# Designing a nanobody against a DUF2380 protein

The surface this nanobody covers is a patch of strands and adjoining loops on a DUF2380 domain-containing protein from Acidiphilium, where aromatic and aliphatic side chains lie among charged ones.

Target sequence: MAFCIGPSVALAHQPTAGAKILVEPFDLFDTSIDHRAFVLADQKRWLVDAVTAMRSELADNKKLTVVNGAVTERATASALNSYQHPSACRSCAIDAARSAGAQYVFIGSIHKVSDLIIYMRGELDSVGHSQPLMVKSMEVKADNKTMILRAAATMVSAINRNLLLKNERP

Starting nanobody: QVQLVESGGGLVRPGGSLRLSCAASGSLSSEVVMGWYRQAPGKQRELVARITSSGRTDYADSVKGRFTISRDNAKNAVYLQMNSLKPEDTAVYYCNAIDIDRNFRQYWGQGTQVTVSS

Structure prediction before any mutation:
């Protein structure tokens, strides 16, 4: 019969302070031919919605503390020399996390390779480690808010899974 | 270490057809977007068509209904069937691959000339 459930399942109780994670705004890499102003504005708004949703969903994880957006913006601006995106400079993103007191940083980007072919890439890094904990790319099946938010939710699930495995005891 | 090699270009009269082929050598990941770009003299390179590993496609408006992209995933090959060709389709056609699992690294072929002329 199921013997006493291990502490990991009961770790919904989370007895210690959670690790801090910095969630960068999504970068957009767009090589499509659609440069109409309202399309660009919609994409920008949806990416803000996506990062906001990710921060909110990650905050439900009692093992994590999510660095708020204003602190994230300041730390990122400090760590990047002008002209760079967090997704183009992993070490800059890690520096931003370090300056914000975070142990982890998530770096997300949308790659619009054509009008209809869009990918989301996410990378989870730990401060002090040379390799990322997670790199995930997935196709966004349509260029709309719903599908961008679904991809972002998938990234949250991947982050939580990777952090659970890292902290899990035998 | 990945090389893309195009073939199938040539001279054709208006209204004619050509089929371009592109084969990749070397190791690509399982998630690759392949496609065709073209560049006419004095113009910027422009997208013609792209196709994902799952078969989703995207076309430039100027070629919709006339050109069809397809691929053979087992051969890492991509094809462009060009029908109802017009003089304005005259260009060097380049094969392109974007390796999604290798951080969207791009590879380009050397190009093949397509000339549509009477």
């Amino acid at each position: 019969m199921a013997f006493c459930i291990g502490p990991s399942v009961a770790l919904a109780h989370q007895p210690t302070a959670g690790a801090k994670i910095l969630v960068e705004p999504f970068d957009l890499f767009d090589t499509s031919i659609d440069h109409r102003a309202f399309v660009l504005a919609d994409q920008k708004r949806w990416l803000v919605d996506a990062v906001t949703a990710m921060r909110s969903e990650l905050a439900d994880n009692k093992k994590l503390t999510v660095v708020n957006g204003a602190v994230t913006e300041r730390a990122t601006a400090s760590a990047l020399n002008s002209y760079q995106h967090p997704s183009a400079c992993r070490s800059c993103a890690i520096d931003a996390a370090r300056s914000a007191g975070a142990q982890y940083v998530f770096i997300g980007s949308i790659h619009k390779v054509s009008d209809l072919i869009i990918y989301m890439r996410g990378e989870l890094d730990s401060v002090g480690h040379s390799q990322p904990l997670m790199v995930k790319s997935m196709e966004v099946k349509a260029d709309n808010k719903t599908m961008i938010l679904r991809a972002a939710a998938t990234m949250v699930s991947a982050i939580n899974r990777n952090l659970l495995l890292k902290n899990e005891r035998p | 270490q990945v090389q893309l090699v195009e073939s199938g270009g040539g001279l054709v009269r208006p209204g004619g057809s050509l089929r371009l082929s592109c084969a990749a050598s070397g190791s690509l990941s399982s998630e690759v977007v392949m496609g065709w770009y073209r560049q006419a003299p004095g113009k910027q390179r422009e997208l013609v068509a792209r196709i994902t590993s799952s078969g989703r496609t995207d076309y430039a408006d100027s070629v919709k209904g006339r050109f069809t992209i397809s691929r053979d995933n087992a051969k890492n090959a991509v094809y462009l069937q060009m029908n109802s060709l017009k003089p304005e389709d005259t260009a060097v056609y380049y094969c392109n691959a974007i390796d999604i699992d290798r951080n969207f690294r791009q590879y380009w072929g050397q190009g093949t000339q397509v000339t549509v002329s009477s």

All structures and binding outcomes here are computed, not measured. Residues are numbered sequentially along each chain, without an antibody numbering scheme. Each trial makes one replacement in the template, the best binder so far.

1. With Phe104Ile in CDR3, is the binder predicted to become less sticky toward the target? Yes, far less sticky. Phe104 rests against the target's His111, Tyr119 and Arg121, strand residues that suit a flat ring. With isoleucine, the binder cannot be placed reliably, so there are no new contacts to compare. The template keeps Phe104.

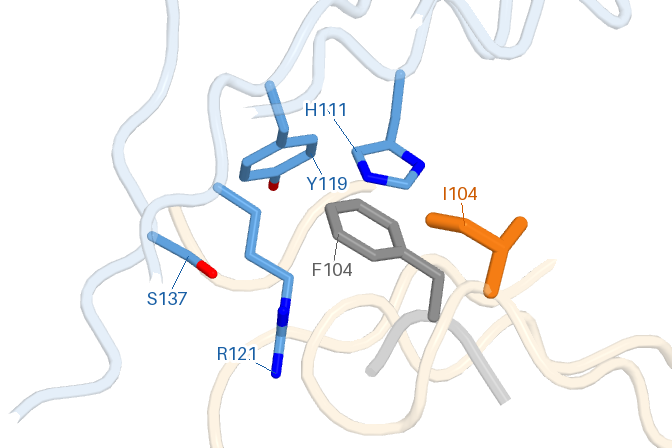
Phe104Ile is shown with the old side chain gray, the new one orange, and target residues His111, Tyr119, Arg121 and Ser137 blue. Dashes in these pictures mark polar contacts in a single prediction; the text counts only contacts that most of the models share.

2. Would Ile100Phe in CDR3 be a gain or a loss for predicted binding? A large loss. Ile100 lies against the target's Tyr119, whereas the phenylalanine variant yields no trustworthy bound structure. A larger, rigid ring may fit poorly beside that tyrosine, and Ile100 stays.

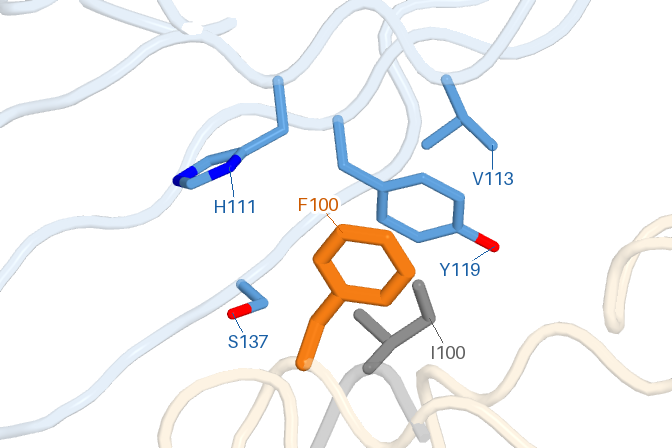
Ile100Phe is shown with target His111, Val113, Tyr119 and Ser137.

3. Does the Phe104Trp variant lose predicted affinity? Yes, a great deal. Tryptophan is aromatic like the ring that meets the target's His111, Tyr119 and Arg121, yet no dependable complex emerges. Aromatic character alone is apparently not enough here, and the template is unchanged.

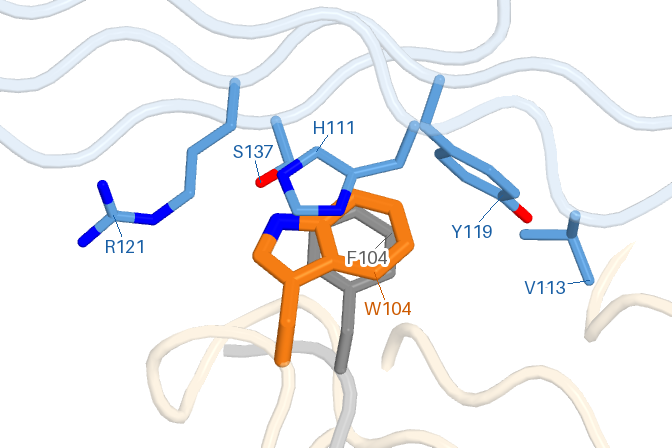
Phe104Trp appears beside target His111, Val113, Tyr119, Arg121 and Ser137.

4. Can the CDR2 variant Arg50Gln out-bind the template in the prediction? Yes, it can. Arg50 leans on the target's Val113 and hydrogen-bonds to its backbone, while Gln50 bonds to neighbouring Ser114. A shorter, neutral side chain may sit more comfortably against this partly hydrophobic loop. Arg50Gln is carried forward.

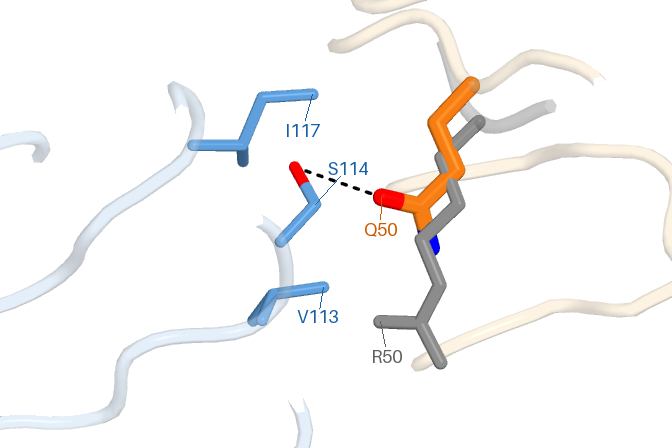
Arg50Gln is shown with target Val113, Ser114 and Ile117.

5. On this new template, does Ile100Phe improve predicted recognition of the target? No, recognition worsens sharply. Where isoleucine touches the target's Tyr119, phenylalanine also reaches His111 and Val113, and its backbone bonds to Ser137. Other contacts shift too: binder Thr52 gains target Tyr119 and Glu139, but binder Val33 and Ile98 lose target Ile117 and Val113, respectively. The ring may make its extra contacts by disturbing the surrounding fit. Ile100 stays.

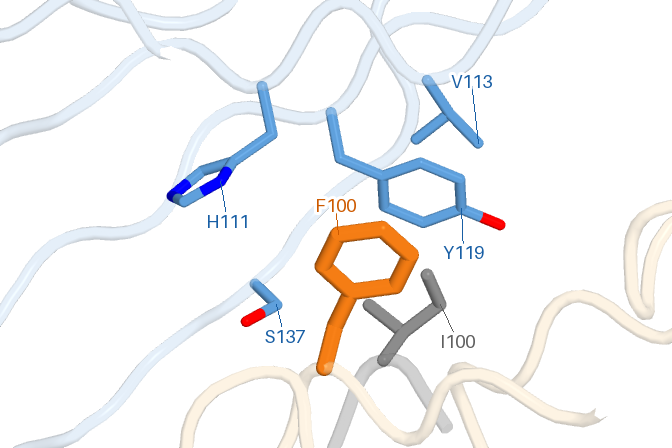
Ile100Phe appears among target His111, Val113, Tyr119 and Ser137.

6. With Thr52Ser in CDR2, does the modelled binder become less sticky? No, it becomes stickier. Serine keeps threonine's contact with the target's Ile117 and adds a hydrogen bond to Glu139, although binder Ile98 parts from target Val113. Removing the methyl group plausibly frees the hydroxyl to face the carboxylate. Thr52Ser joins the template.

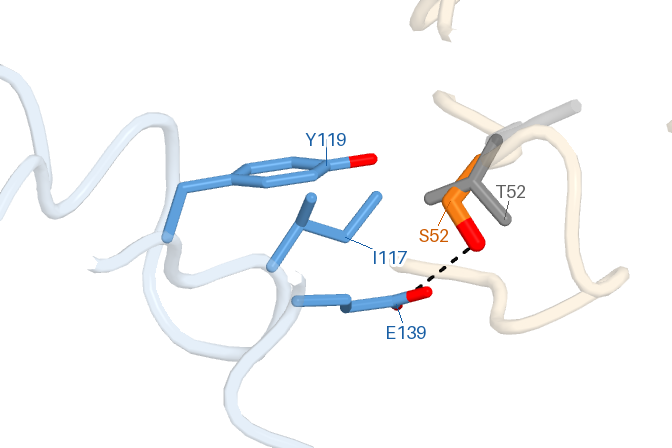
Thr52Ser is shown with target Ile117, Tyr119 and Glu139.

7. Would Ser53Thr in CDR2 be a gain or a loss for computed binding? Neither one. Neither residue makes a consistent contact with the target, so the added methyl group probably has little to act on. The template keeps Ser53.

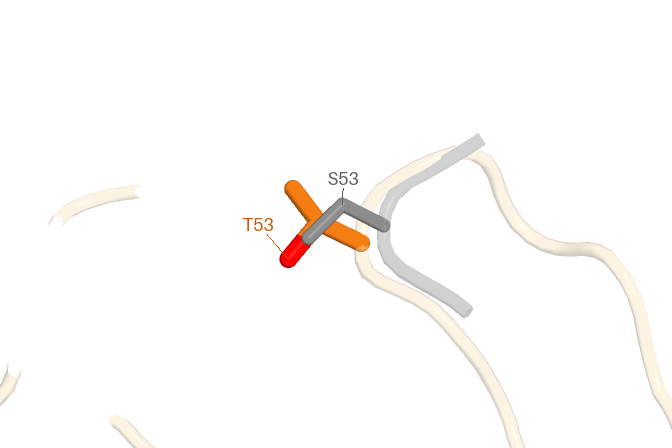
Ser53Thr is shown with no target residue close enough to draw.

8. Is the Phe104Val variant expected to lose affinity? Yes, affinity is lost. In this template the ring spans the target's His111, Val113, Tyr119 and Arg121, and valine reaches only His111. Hydrogen bonds from binder Glu31 to target Tyr119 and from binder Gln50 to target Ser114 also disappear. New contacts made by the binder's Glu31, Val33 and Ser53 apparently do not compensate, and the replacement is dropped.

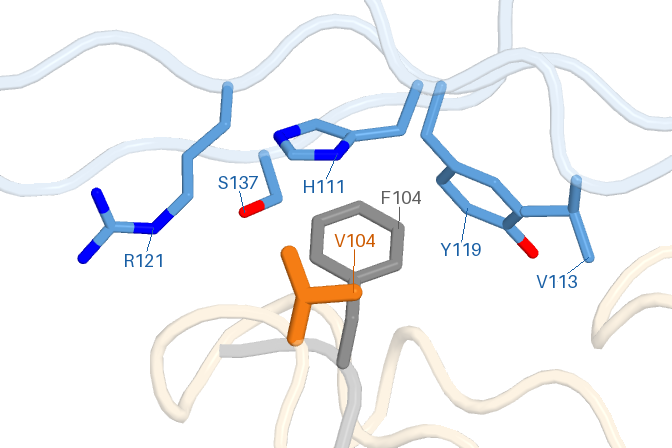
Phe104Val appears beside target His111, Val113, Tyr119, Arg121 and Ser137.

9. Can the Gln50Ser variant out-bind the template in the model? No, it ties. Glutamine's hydrogen bond to the target's Ser114 gives way to glancing contact with Ser114 and Ile117. That bond therefore seems dispensable, and the benefit of Arg50Gln may come mostly from removing arginine. Gln50 stays.

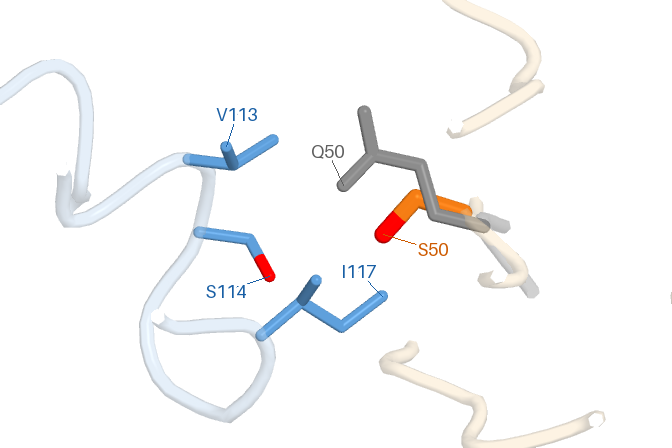
Gln50Ser is shown with target Val113, Ser114 and Ile117.

10. Does Asp58Tyr in CDR2 confer better predicted recognition? No, recognition worsens. Despite the like charge of the target's Asp115, Asp58 nestles into that loop, hydrogen-bonding to Ser114 and to the backbone of Asp115 and Leu116. Tyrosine removes the repulsion, lies along the loop and bonds to Asp115, but gives up the original network. A compact carboxylate probably suits the loop's hydroxyl and backbone amides better, and Asp58 stays.

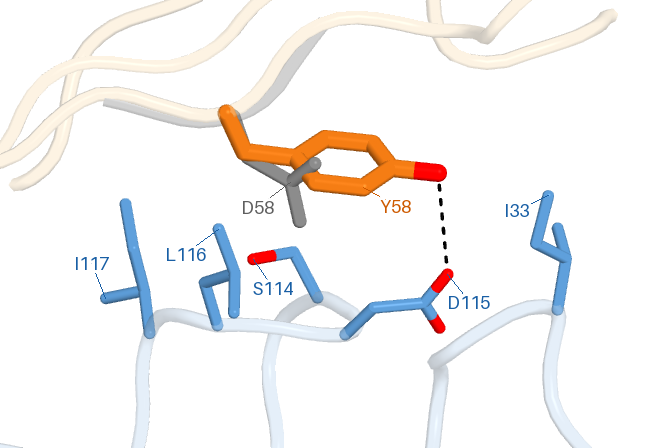
Asp58Tyr is shown with target Ile33, Ser114, Asp115, Leu116 and Ile117.

11. With Phe104Gly, is the binder predicted to become less sticky? No, it becomes stickier. The ring's contacts with the target's His111, Val113, Tyr119 and Arg121 shrink to a graze of His111. Meanwhile the binder's Glu31, Val33 and Ser52 settle against target Ser137, Val113 and Tyr119, respectively, though binder Glu31 and Gln50 lose their hydrogen bonds. Valine produces several of the same shifts, so these contacts do not fully explain the gain. Perhaps glycine's flexibility and missing side chain let CDR3 settle in a way the other residues cannot. Phe104Gly is carried forward.

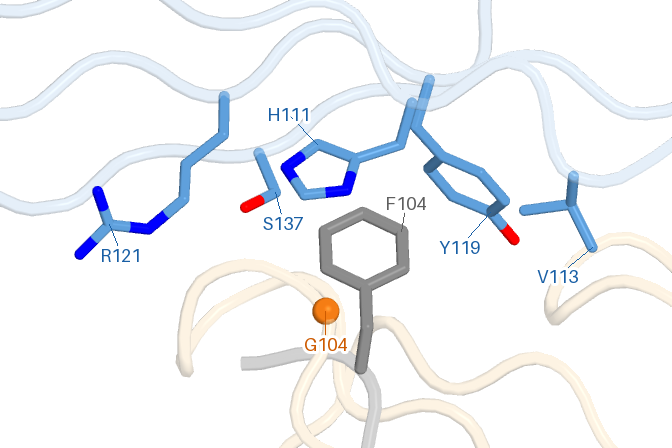
Phe104Gly appears beside target His111, Val113, Tyr119, Arg121 and Ser137.

12. Would Ser54Thr in CDR2 be a gain or a loss for modelled binding? Neither one. Both residues hydrogen-bond to the target's Glu139, and threonine also presses against it. The shared hydroxyl seems to matter more than the extra methyl group. Ser54 stays.

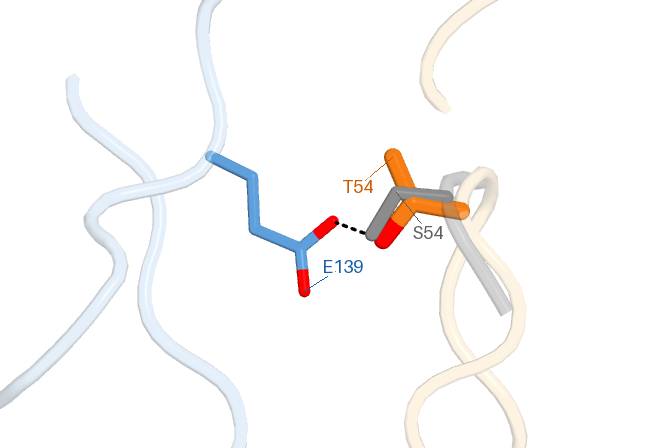
Ser54Thr is shown with target Glu139.

13. Does the Ser53Gly variant lose predicted affinity? No, affinity is about the same. Ser53 now hydrogen-bonds to the target's Tyr119 through both backbone and side chain. Glycine keeps only the backbone bond, which suggests that the hydroxyl adds little. The template is unchanged.

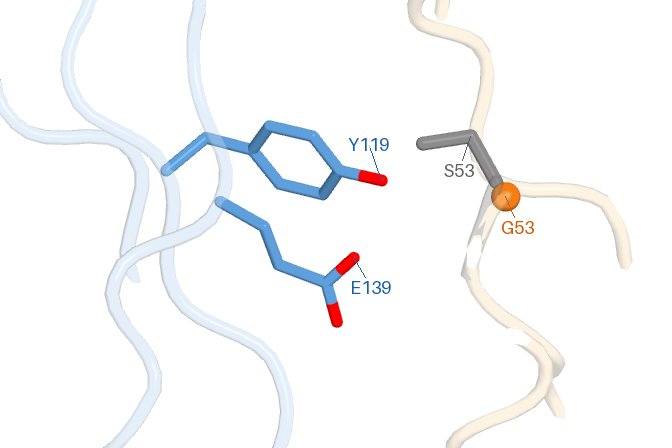
Ser53Gly is shown with target Tyr119 and Glu139.

14. Can the Ile100Ser variant out-bind the template in the prediction? No, it falls far short. Ile100 now fits against the target's His111, Tyr119 and Ser137, with its backbone bonded to Arg121. Serine packs only against Tyr119, and its backbone bond moves to Ser137. Binder Asp101 gains bonds to that same serine, but binder Asn103 loses its bonds to target Ser87 and Ser109. The branched hydrophobic side chain likely helps hold CDR3 in position, and Ile100 stays.

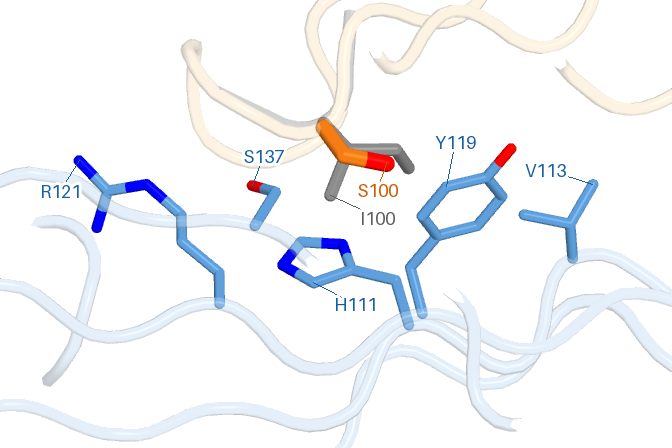
Ile100Ser appears among target His111, Val113, Tyr119, Arg121 and Ser137.

15. Does Glu31Lys in CDR1 improve computed recognition? No, recognition is essentially unaffected. Both side chains lie against the target's Tyr119 and Ser137, and with lysine the binder's Asp101 also touches target Val135. Tolerance of a charge reversal suggests that position 31 contributes mainly through packing. Glu31 stays.

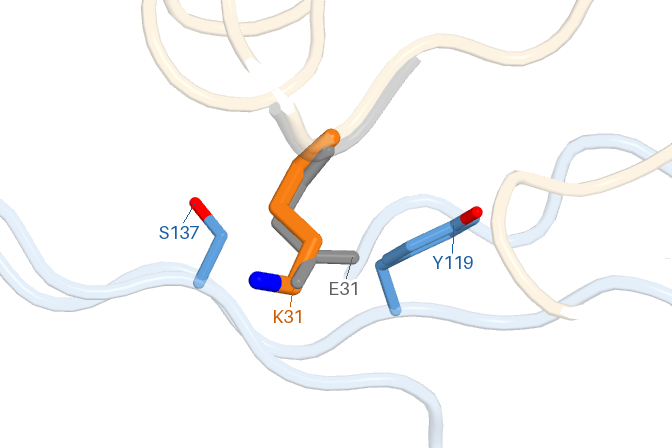
Glu31Lys is shown with target Tyr119 and Ser137.

16. With Ser53Thr on the current template, is the binder expected to become less sticky? No, about equally sticky. Unlike in trial 7, this position engages the target, but threonine reproduces serine's backbone and side-chain bonds to target Tyr119 and adds nothing new. Ser53 stays.

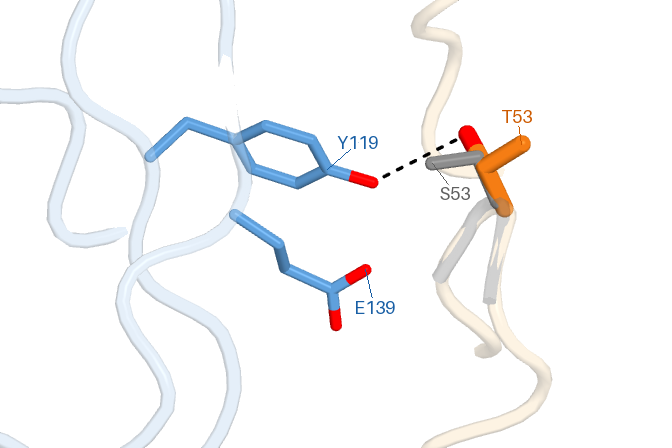
Ser53Thr is shown with target Tyr119 and Glu139.

The best design overall comes from trial 11 and carries Arg50Gln, Thr52Ser and Phe104Gly. It is predicted to bind far better than the starting nanobody, with a confidently modelled interface.

Final nanobody: QVQLVESGGGLVRPGGSLRLSCAASGSLSSEVVMGWYRQAPGKQRELVAQISSSGRTDYADSVKGRFTISRDNAKNAVYLQMNSLKPEDTAVYYCNAIDIDRNGRQYWGQGTQVTVSS

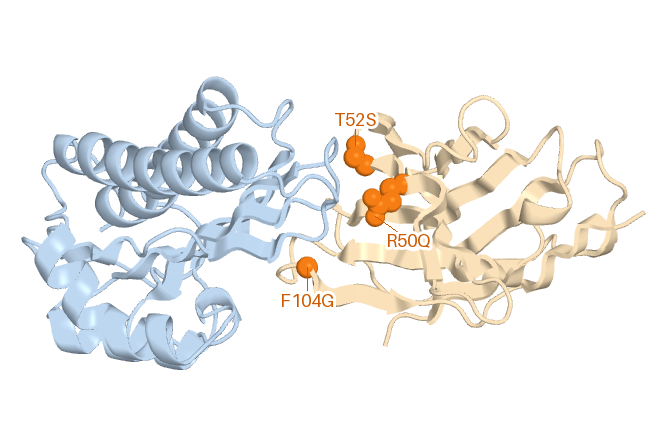
The whole final complex is shown with the target pale blue, the binder pale orange, and side chains that differ from the start as orange spheres.

Against this target, the predictions favor a binder that surrounds the target's Tyr119 and hydrogen-bonds to the nearby loops. Binder Val33 covers target Val113, Ile117 and Tyr119, while binder Ile100 meets target His111, Tyr119 and Ser137. Position 100 does best with its branched aliphatic side chain, as both phenylalanine and serine are very costly. Further along CDR3, Asp101 bonds to target Arg121 and Ser137, and binder Asn103 to target Ser87, Ser109 and His111. These two binder positions, like Val33, are untested.

In CDR2, the predictions favor small polar residues: Ser52 and a hydroxyl at position 54 for the target's Glu139, and an aspartate at position 58 for the loop around target Ser114. Binder position 50 prefers neutral glutamine or serine, while positions 31 and 53 tolerate the replacements tried. At position 104 in CDR3, glycine is favored, followed by phenylalanine. The choices to avoid, by these predictions, are arginine at 50, tyrosine at 58, phenylalanine or serine at 100, and valine, isoleucine or tryptophan at 104.